# Side-chain swaps in a nanobody against a RelE/StbE toxin

The target is a RelE/StbE family addiction module toxin from Parabacteroides.

Target sequence: MVKLVWTTCARKQLKNIKQYYKEMASEKVAMSIILQIQQTAQLLTDQPCLGKLEPALINEPEGFRSIIEGNYKIVYWVEKNTIRIVTVFDTRQAPDKLKNLFNL

Starting nanobody, numbered sequentially along the chain: QVQLVESGGGLVQAGGSLRLSCAASGNLSGFSQTGWYRQTPGSQRELVATILSINTNYAGNTNYVDSVKGRFTISGDNAKNTVYLQMSSLKPEDTAVYYCNLLLVDLDDLEFYTYWGQGTQVTVSS

Folding the sequences together gives this model.
């Protein structure tokens, strides 16, 4: 079974998402969205290459991929038997913001 | 640690009903989502249904895959820490191993925990 790891950056983005929906709706709504993101990411343990190569990061050697949950991209890469979720990116932002997270 | 034990699988004729149970043990405080997945040989696991829990209180936020809507109902019993999948109008296509899954998140650090049951076989004969 492939391992799923959430990086510090990914967890920070989830905290931002939680705070946003807690303010705009409720904690129940916020945590429901967080759990949906977790559920969608869990699919990667069965299918590590389920996500498409991420166009904004196509020049990076890791081979970053992404899958969609609601308004968010779950951006990850596969290292041996580990899937590393590197960020959860709001698709309503410009793609340059995704590149900027990787200091490009 | 959390442990999940499924029960209630078996052989049933098409059009029949079964109720699957997923009993959870361990510390479940916080936000969690319990789900049922199913798998046939040679295929990937397919999500069937989910239900949200807040400190072991099932909140009724349920979701279903389209193929089971109107036939399956997910519910929870707070006192027993148990989630049920009531399956009605069963079809041969519903034949699979059904797995209980629990996604648990720590509210402070957003640490994720994933737990799986061992699976229970459901066989629907025509």
């Amino acid at each position: 079974m492939v391992k799923l790891v959430w990086t510090t950056c990914a967890r920070k983005q989830l905290k931002n998402i939680k705070q946003y929906y807690k303010e705009m709706a409720s904690e129940k709504v916020a945590m429901s969205i967080i759990l949906q993101i977790q559920q969608t990411a869990q699919l990667l343990t069965d299918q590590p290459c389920l996500g498409k190569l991420e166009p904004a990061l196509i020049n990076e050697p890791e081979g970053f991929r992404s899958i969609i949950e609601g308004n968010y991209k779950i951006v990850y890469w596969v290292e041996k038997n580990t899937i590393r979720i590197v960020t959860v990116f709001d698709t309503r932002q410009a793609p340059d913001k995704l590149k900027n997270l990787f200091n490009l | 640690q959390v442990q999940l034990v499924e029960s209630g699988g078996g052989l049933v004729q098409a059009g029949g009903s079964l109720r699957l149970s997923c009993a959870a043990s361990g510390n479940l405080s916080g936000f969690s989502q319990t789900g049922w997945y199913r798998q046939t040989p040679g295929s990937q696991r397919e999500l069937v249904a989910t239900i949200l829990s807040i400190n072991t209180n099932y909140a009724g936020n349920t979701n279903y895959v389209d193929s089971v809507k109107g036939r399956f109902t997910i519910s929870g019993d707070n006192a027993k820490n148990t989630v049920y999948l009531q399956m009605s109008s069963l079809k041969p296509e519903d034949t699979a191993v059904y797995y209980c899954n629990l996604l648990l998140v720590d509210l402070d650090d957003l640490e994720f925990y994933t737990y799986w049951g061992q699976g229970t076989q459901v066989t629907v004969s025509s």

Every structure and outcome here is a computed view of the interface, and none comes from the bench.

## S32Y/T114Q

Q: How would a binder carrying S32Y/T114Q fare against the baseline, the best design so far?

A: Likely worse. In the starting design, CDR1 Ser32 grazes target Leu35 and CDR3 Thr114 hydrogen-bonds to target Gln42. The mutant cannot be placed reliably on the target, so contacts cannot show which swap is responsible. The baseline stays.

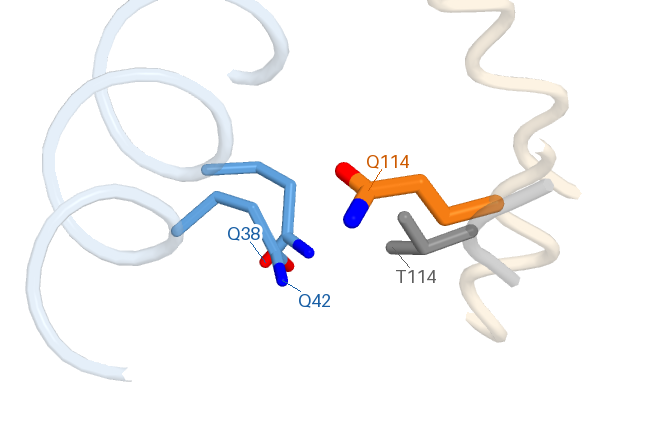
T114Q near target Gln38 and Gln42, with the old side chain gray, the new one orange and target residues blue. Throughout, dashed lines are the polar contacts of just the one model drawn; the description keeps to bonds found in a majority of the models.

## D109S

Q: Does D109S favor or disfavor binding?

A: It is predicted to do neither. CDR3 Asp109 only brushes target Arg11 and Lys15, and serine makes no lasting contact. The negative charge seems to contribute little despite its positive neighbors. Asp109 stays.

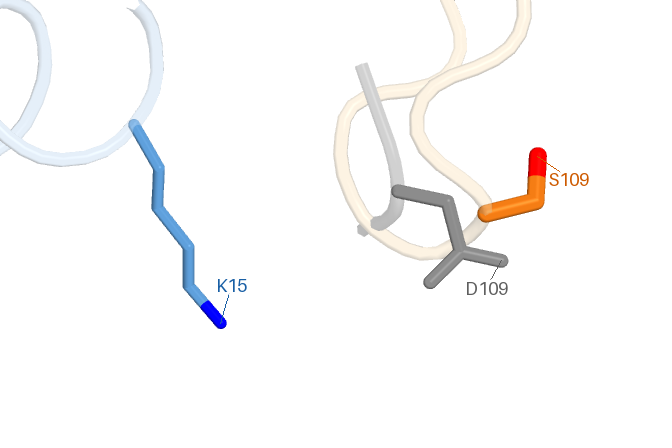
D109S beside target Lys15.

## F31Y/L52Q

Q: Is F31Y/L52Q a stronger or weaker binder than the baseline?

A: Stronger, by prediction. CDR1 Phe31 rests against target Glu27 and Met31. Tyrosine keeps both, reaches Lys18 and Leu35, and hydrogen-bonds to Glu27, plausibly through its added hydroxyl. In CDR2, Leu52 lies against target Lys28, whereas glutamine settles on the helical residues Met31, Ser32 and Leu35. Binder Asn61 loses its hydrogen bond to Lys28. The two swaps enter the baseline together.

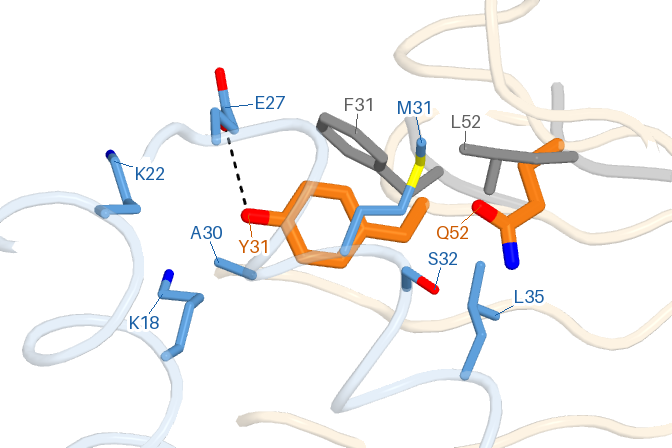
F31Y/L52Q among target Lys18, Glu27, Met31, Ser32 and Leu35.

## Y31V/I54V

Q: Which way does binding move with Y31V/I54V?

A: Sharply downward in the model. Val31 still touches target Met31 and Leu35 but gives up Lys18 and Glu27, hydrogen bond included. CDR2 Ile54 lies against target Glu27 and Met31, while valine hardly reaches Met31. Both side chains shrink, probably leaving this patch poorly covered. Neither swap is kept.

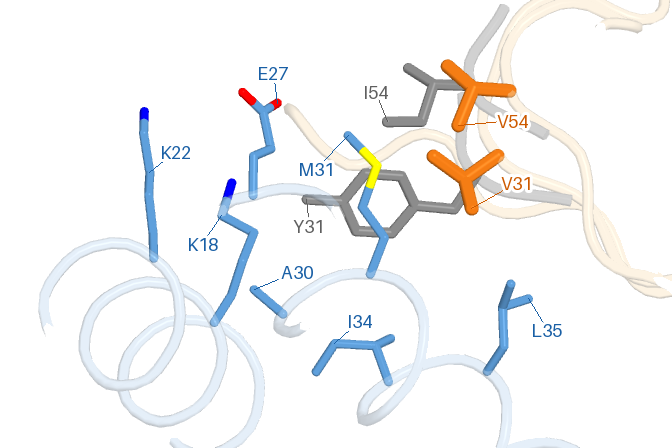
Y31V/I54V with target Lys18, Glu27, Met31 and Leu35.

## Q52L

Q: How would Q52L compare with the baseline?

A: Likely worse. Restored to leucine, position 52 leaves target Met31, Ser32 and Leu35 and returns to Lys28, and binder Tyr31 loses Lys18 and Leu35. This single swap shows that glutamine contributes in its own right, perhaps because its amide suits a partly polar surface. Gln52 stays.

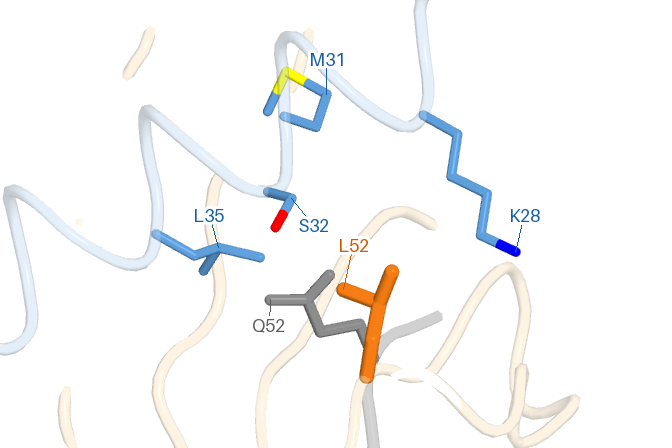
Q52L with target Lys28, Met31, Ser32 and Leu35.

## Q33F/D108T

Q: Does Q33F/D108T help or hinder binding?

A: It is predicted to hinder it greatly. CDR1 Gln33 touches target Leu35 and hydrogen-bonds to Gln39. Phenylalanine covers Leu35, Gln36 and Gln39 but cannot form that bond. CDR3 Asp108 merely skims target Lys15, and threonine has no persistent contact. The lost bond is a plausible cause, though the pair leaves this unproven. The baseline is unchanged.

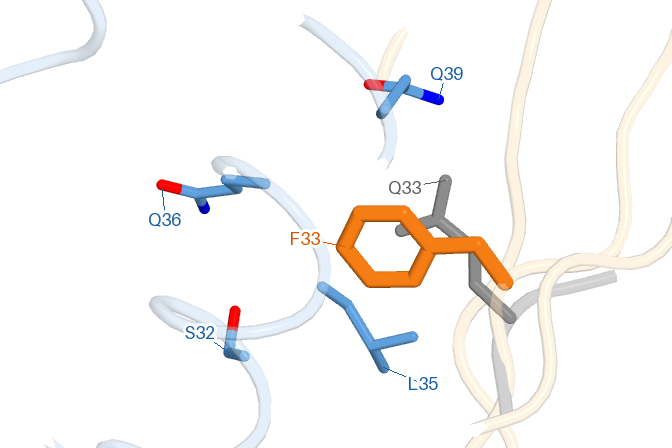
Q33F against target Leu35, Gln36 and Gln39.

## L107S/L110M

Q: Which describes L107S/L110M better, a stronger binder or a weaker one?

A: A stronger one, as modelled. In CDR3, Leu107 scarcely meets target Lys18, while Ser107 makes a backbone hydrogen bond to it and touches Met31. Leu110 sits on target Leu14 and Lys15, and methionine extends that reach to Arg11, Lys18, Met31 and Ile34. Its flexible chain may fit well among hydrophobic residues and the aliphatic stems of basic ones. Binder Gln52 also gains hydrogen bonds to target Ser32. Both swaps are carried forward, with their separate shares unknown.

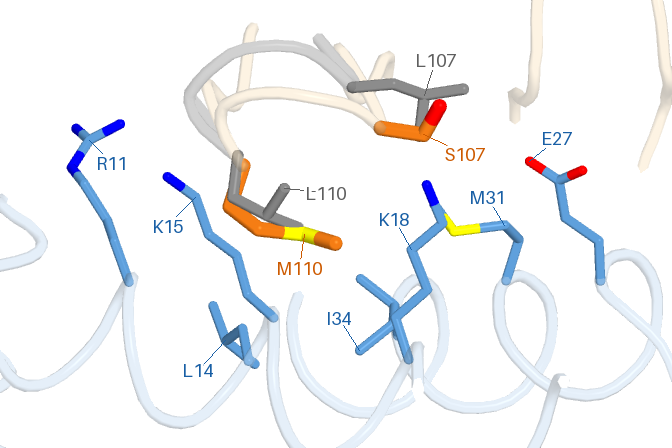
L107S/L110M among target Arg11, Leu14, Lys15, Lys18, Met31 and Ile34.

## Y31V/L103M

Q: In which direction does Y31V/L103M shift binding?

A: Far downward, by prediction. Val31 holds target Met31 and picks up Leu35 but lets go of Glu27. CDR3 Leu103 spans target Gln38 and Gln39, while methionine retains only Gln38. Both mutants with Val31 fall steeply, which suggests that the aromatic ring matters, although each has a second swap. The baseline stands.

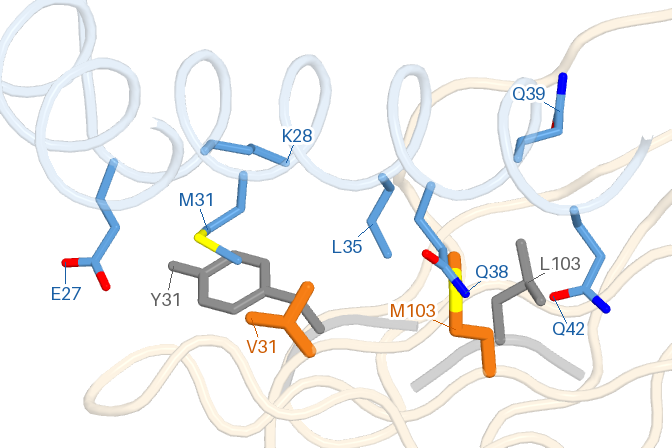
Y31V/L103M with target Glu27, Met31, Leu35, Gln38 and Gln39.

## L104Y/F112Y

Q: How would the binder fare with L104Y/F112Y?

A: Likely far worse than the baseline. In CDR3, Leu104 makes a backbone hydrogen bond to target Gln38, which Tyr104 only grazes. Phe112 nestles against target Trp6, Leu14, Ile34 and Gln38, but Tyr112 loses Leu14 and Ile34. A hydroxyl may be unwelcome in this largely nonpolar spot. The framework salt bridge from Arg45 to target Asp46 also disappears. Both swaps are dropped.

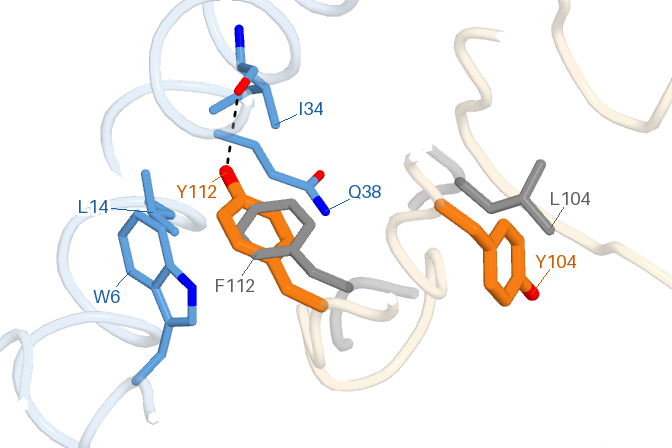
L104Y/F112Y with target Trp6, Leu14, Ile34 and Gln38.

## S32L/D108Q

Q: Is S32L/D108Q favorable or unfavorable for binding?

A: Unfavorable, in the model. Binder position 32 stays at the fringe of target Leu35, and position 108 at the fringe of Lys15 and Lys18. These unchanged contacts do not explain the decline. The baseline stays.

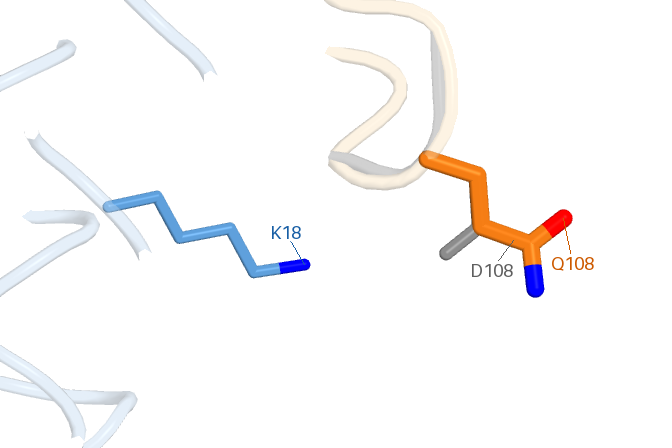
D108Q beside target Lys18.

## S107P/T114Y

Q: Is the S107P/T114Y mutant stronger or weaker than the baseline?

A: It is expected to be weaker. Pro107 preserves serine's backbone bond to target Lys18 and its contact with Met31. Tyr114 still leans on target Gln42 but lacks threonine's hydrogen bond, perhaps because its hydroxyl sits too far out. Binder Gln52 also loses its bond to the backbone of target Ser32. Neither swap is adopted.

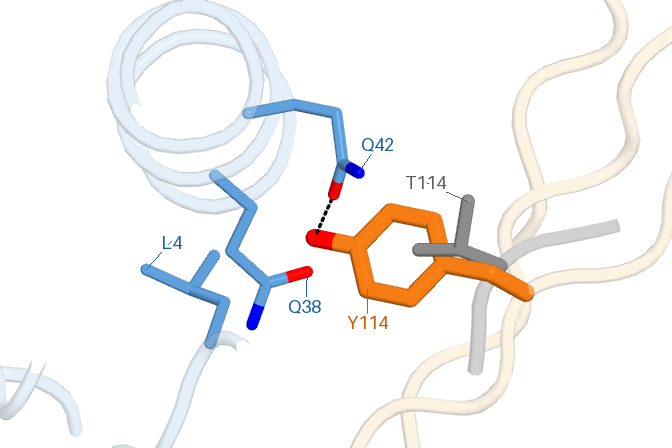
T114Y near target Leu4, Gln38 and Gln42.

## Y31K/M110S

Q: Where does Y31K/M110S take binding?

A: Steeply downward, by prediction. The mutant has no dependable modelled position on the target. It gives up both Tyr31, which covers target Glu27 and Met31, and the broad reach of Met110. Lysine is probably a poor substitute for a ring, and serine too short to fill methionine's space, but their effects cannot be separated. The baseline holds.

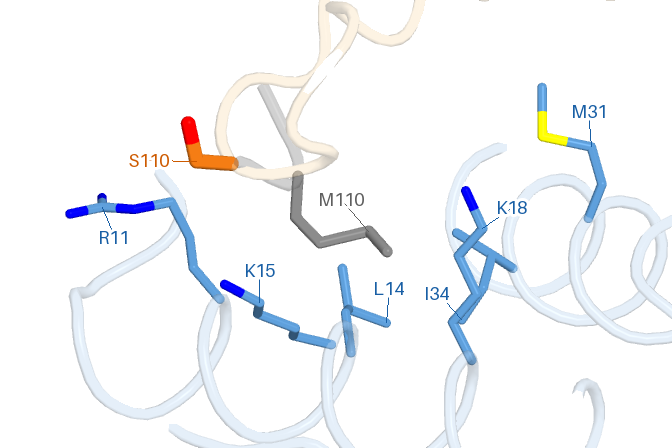
M110S among target Arg11, Leu14, Lys15, Lys18, Met31 and Ile34.

## L103R/Y113D

Q: How would L103R/Y113D stand relative to the baseline?

A: Likely worse. Arg103 trades leucine's packing against target Gln38 and Gln39 for a hydrogen bond to Gln38. CDR3 Tyr113 lightly touches Gln38, and aspartate makes no stable contact. The binder's framework also loses its hold on target Asp46 and Gln47. The new bond apparently fails to repay these losses, and the baseline stays.

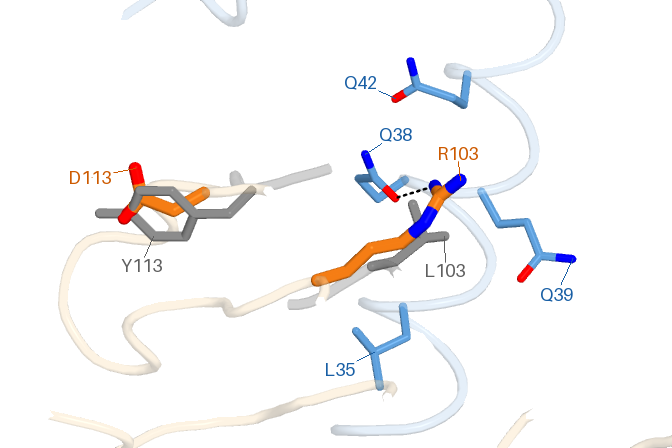
L103R/Y113D with target Leu35, Gln38, Gln39 and Gln42.

## V105I/D109N

Q: Does V105I/D109N favor binding or work against it?

A: It works against it in the model. CDR3 Val105 lies on target Met31 and Leu35, and isoleucine exchanges Leu35 for Ile34. Asn109, like aspartate, only brushes target Arg11 and Lys15. Since serine at 109 makes little difference, the extra bulk at 105 is the likelier cause. Both swaps are left behind.

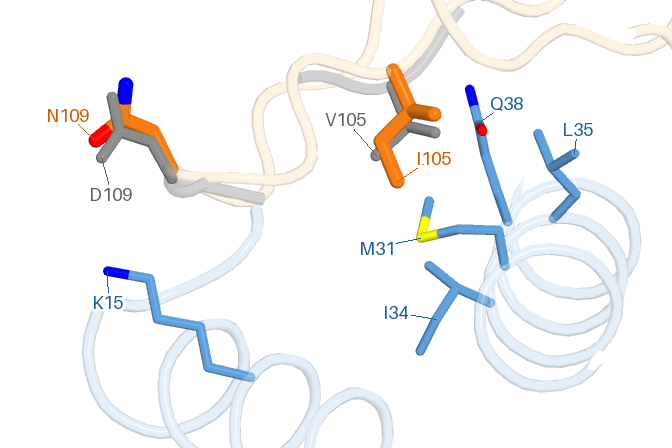
V105I/D109N with target Lys15, Met31, Ile34 and Leu35.

## S32H/T50L

Q: Is S32H/T50L the stronger or the weaker binder beside the baseline?

A: The weaker, as computed. Binder His32 loses serine's faint touch on target Leu35. CDR2 Thr50 hardly meets target Gln39, whereas leucine presses against it. Meanwhile, binder Gln33 loses both its bond to Gln39 and its contact with Leu35, so leucine may be crowding out a useful polar partner. The baseline is retained.

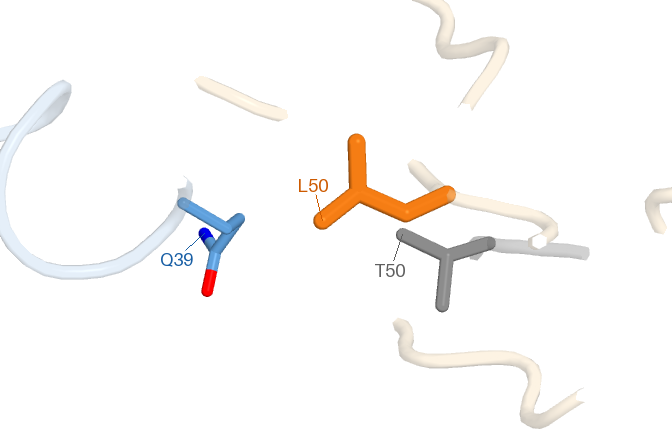
T50L beside target Gln39.

## S107N/F112Y

Q: Which way does S107N/F112Y move binding?

A: Downward, by prediction. Asn107 hydrogen-bonds to target Lys18 but loses serine's backbone bond and its contact with Met31. Tyr112 leaves target Trp6, Leu14 and Ile34 and lies against Gln38 and Gln42. Both mutants with Tyr112 thus lose Leu14 and Ile34, supporting the idea that this spot prefers a nonpolar ring. Neither swap is kept.

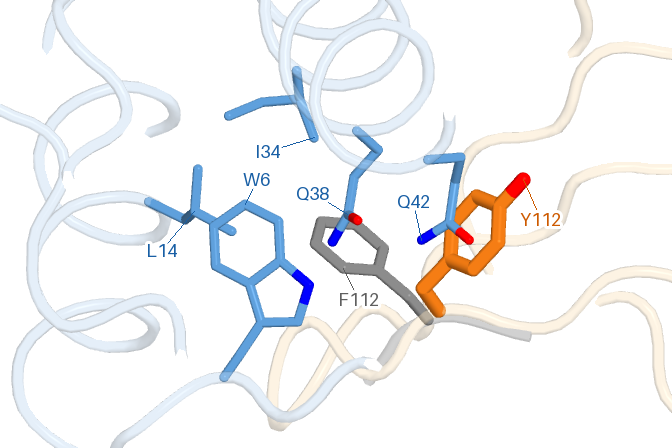
F112Y with target Trp6, Leu14, Ile34, Gln38 and Gln42.

## D108E

Q: How would the binder fare with D108E?

A: Likely on par with the baseline. Glutamate keeps the charge and adds length, yet still only skims target Lys15 and Lys18. The mutants with uncharged residues here rank lower, but their second swaps leave the role of charge unsettled. Asp108 stays.

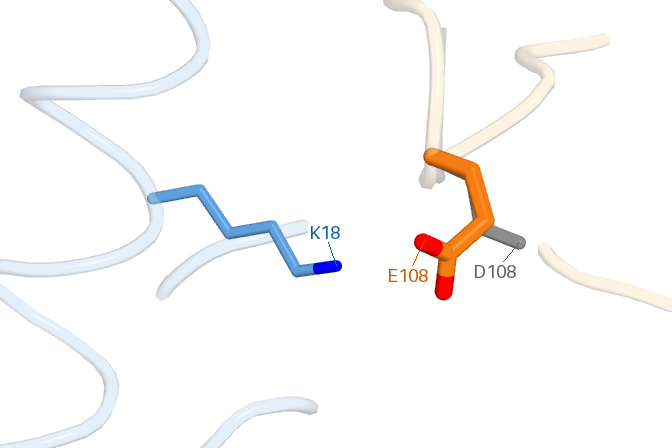
D108E beside target Lys18.

## L103H/T114S

Q: Does L103H/T114S favor or disfavor binding?

A: It is predicted to disfavor it. His103 keeps target Gln38 but exchanges Gln39 for Gln42. Ser114 loses threonine's hydrogen bond and packing, barely reaching Gln42. Threonine's methyl group may help position its hydroxyl, although either swap could account for the drop. The baseline stays.

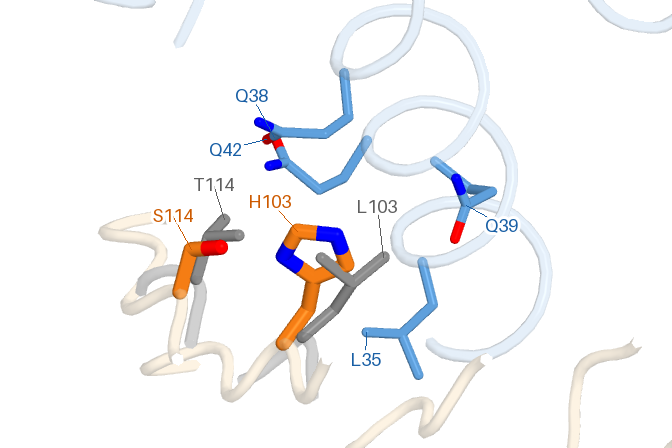
L103H/T114S with target Leu35, Gln38, Gln39 and Gln42.

## S32Y

Q: Does S32Y give a stronger or weaker binder than the baseline?

A: A stronger one, by prediction. Binder Tyr32 only grazes target Leu35, as serine does, so its own contacts do not explain the gain. The new contacts are in the framework: Tyr37 hydrogen-bonds to target Gln39, Arg45 packs against Asp46, and Leu47 meets Leu43. The effect may be indirect, and it seems particular to tyrosine, since the leucine and histidine mutants, each with another swap, rank lower. The earlier decline with S32Y/T114Q may reflect T114Q or the different baseline. S32Y is kept.

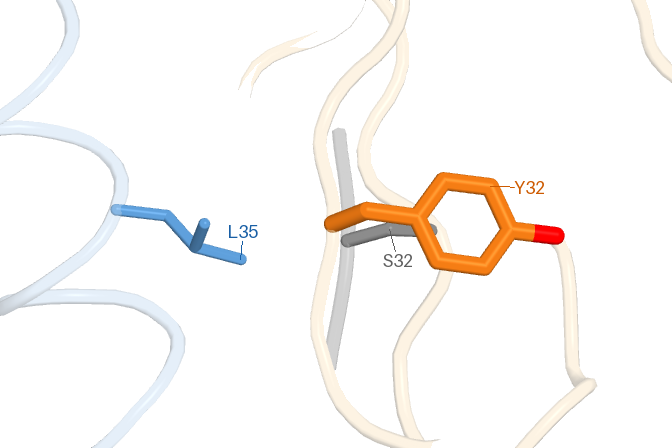
S32Y beside target Leu35.

## The overall best design

The best design carries F31Y/S32Y/L52Q/L107S/L110M. It is predicted to bind far better than the starting nanobody, and its interface is modelled with confidence.

Final sequence: QVQLVESGGGLVQAGGSLRLSCAASGNLSGYYQTGWYRQTPGSQRELVATIQSINTNYAGNTNYVDSVKGRFTISGDNAKNTVYLQMSSLKPEDTAVYYCNLLLVDSDDMEFYTYWGQGTQVTVSS

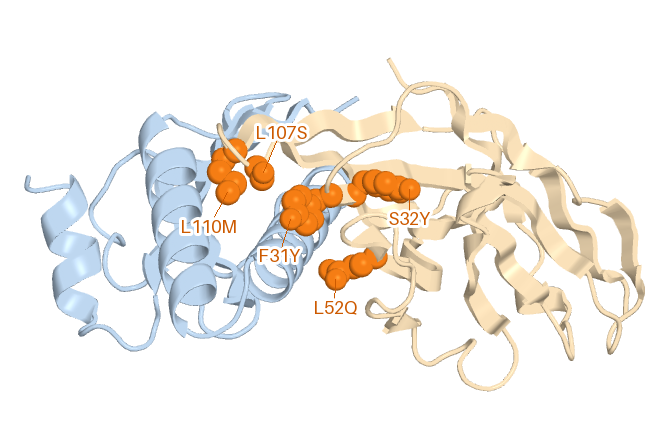
The final complex, with the target pale blue, the binder pale orange and side chains that differ from the start as orange spheres.

## What this target wants from a binder

The predictions favor nonpolar CDR3 side chains of the right shape on the target's largely helical face. These are flexible Met110 reaching Leu14, Met31 and Ile34, Phe112 against Trp6, Leu14 and Ile34, compact Val105 on Met31 and Leu35, and Leu103 across Gln38 and Gln39.

Around them, the models favor well-placed polar groups: binder Tyr31 at target Glu27, Gln52 at Ser32, Gln33 at Gln39, Thr114 at Gln42, and the backbone of small Ser107 at Lys18. Binder Glu111 and Arg45 form salt bridges with target Arg11 and Asp46, though neither is tested by a swap. Tyrosine at binder position 32 appears to help indirectly, while D108E and D109S change little.

The predictions argue against leucine at binder position 52. Less firmly, because the evidence comes from paired swaps, they argue against losing the ring at 31, shortening 110, adding a hydroxyl at 112, enlarging 50 or 105, and replacing Gln33, Leu103 or Thr114.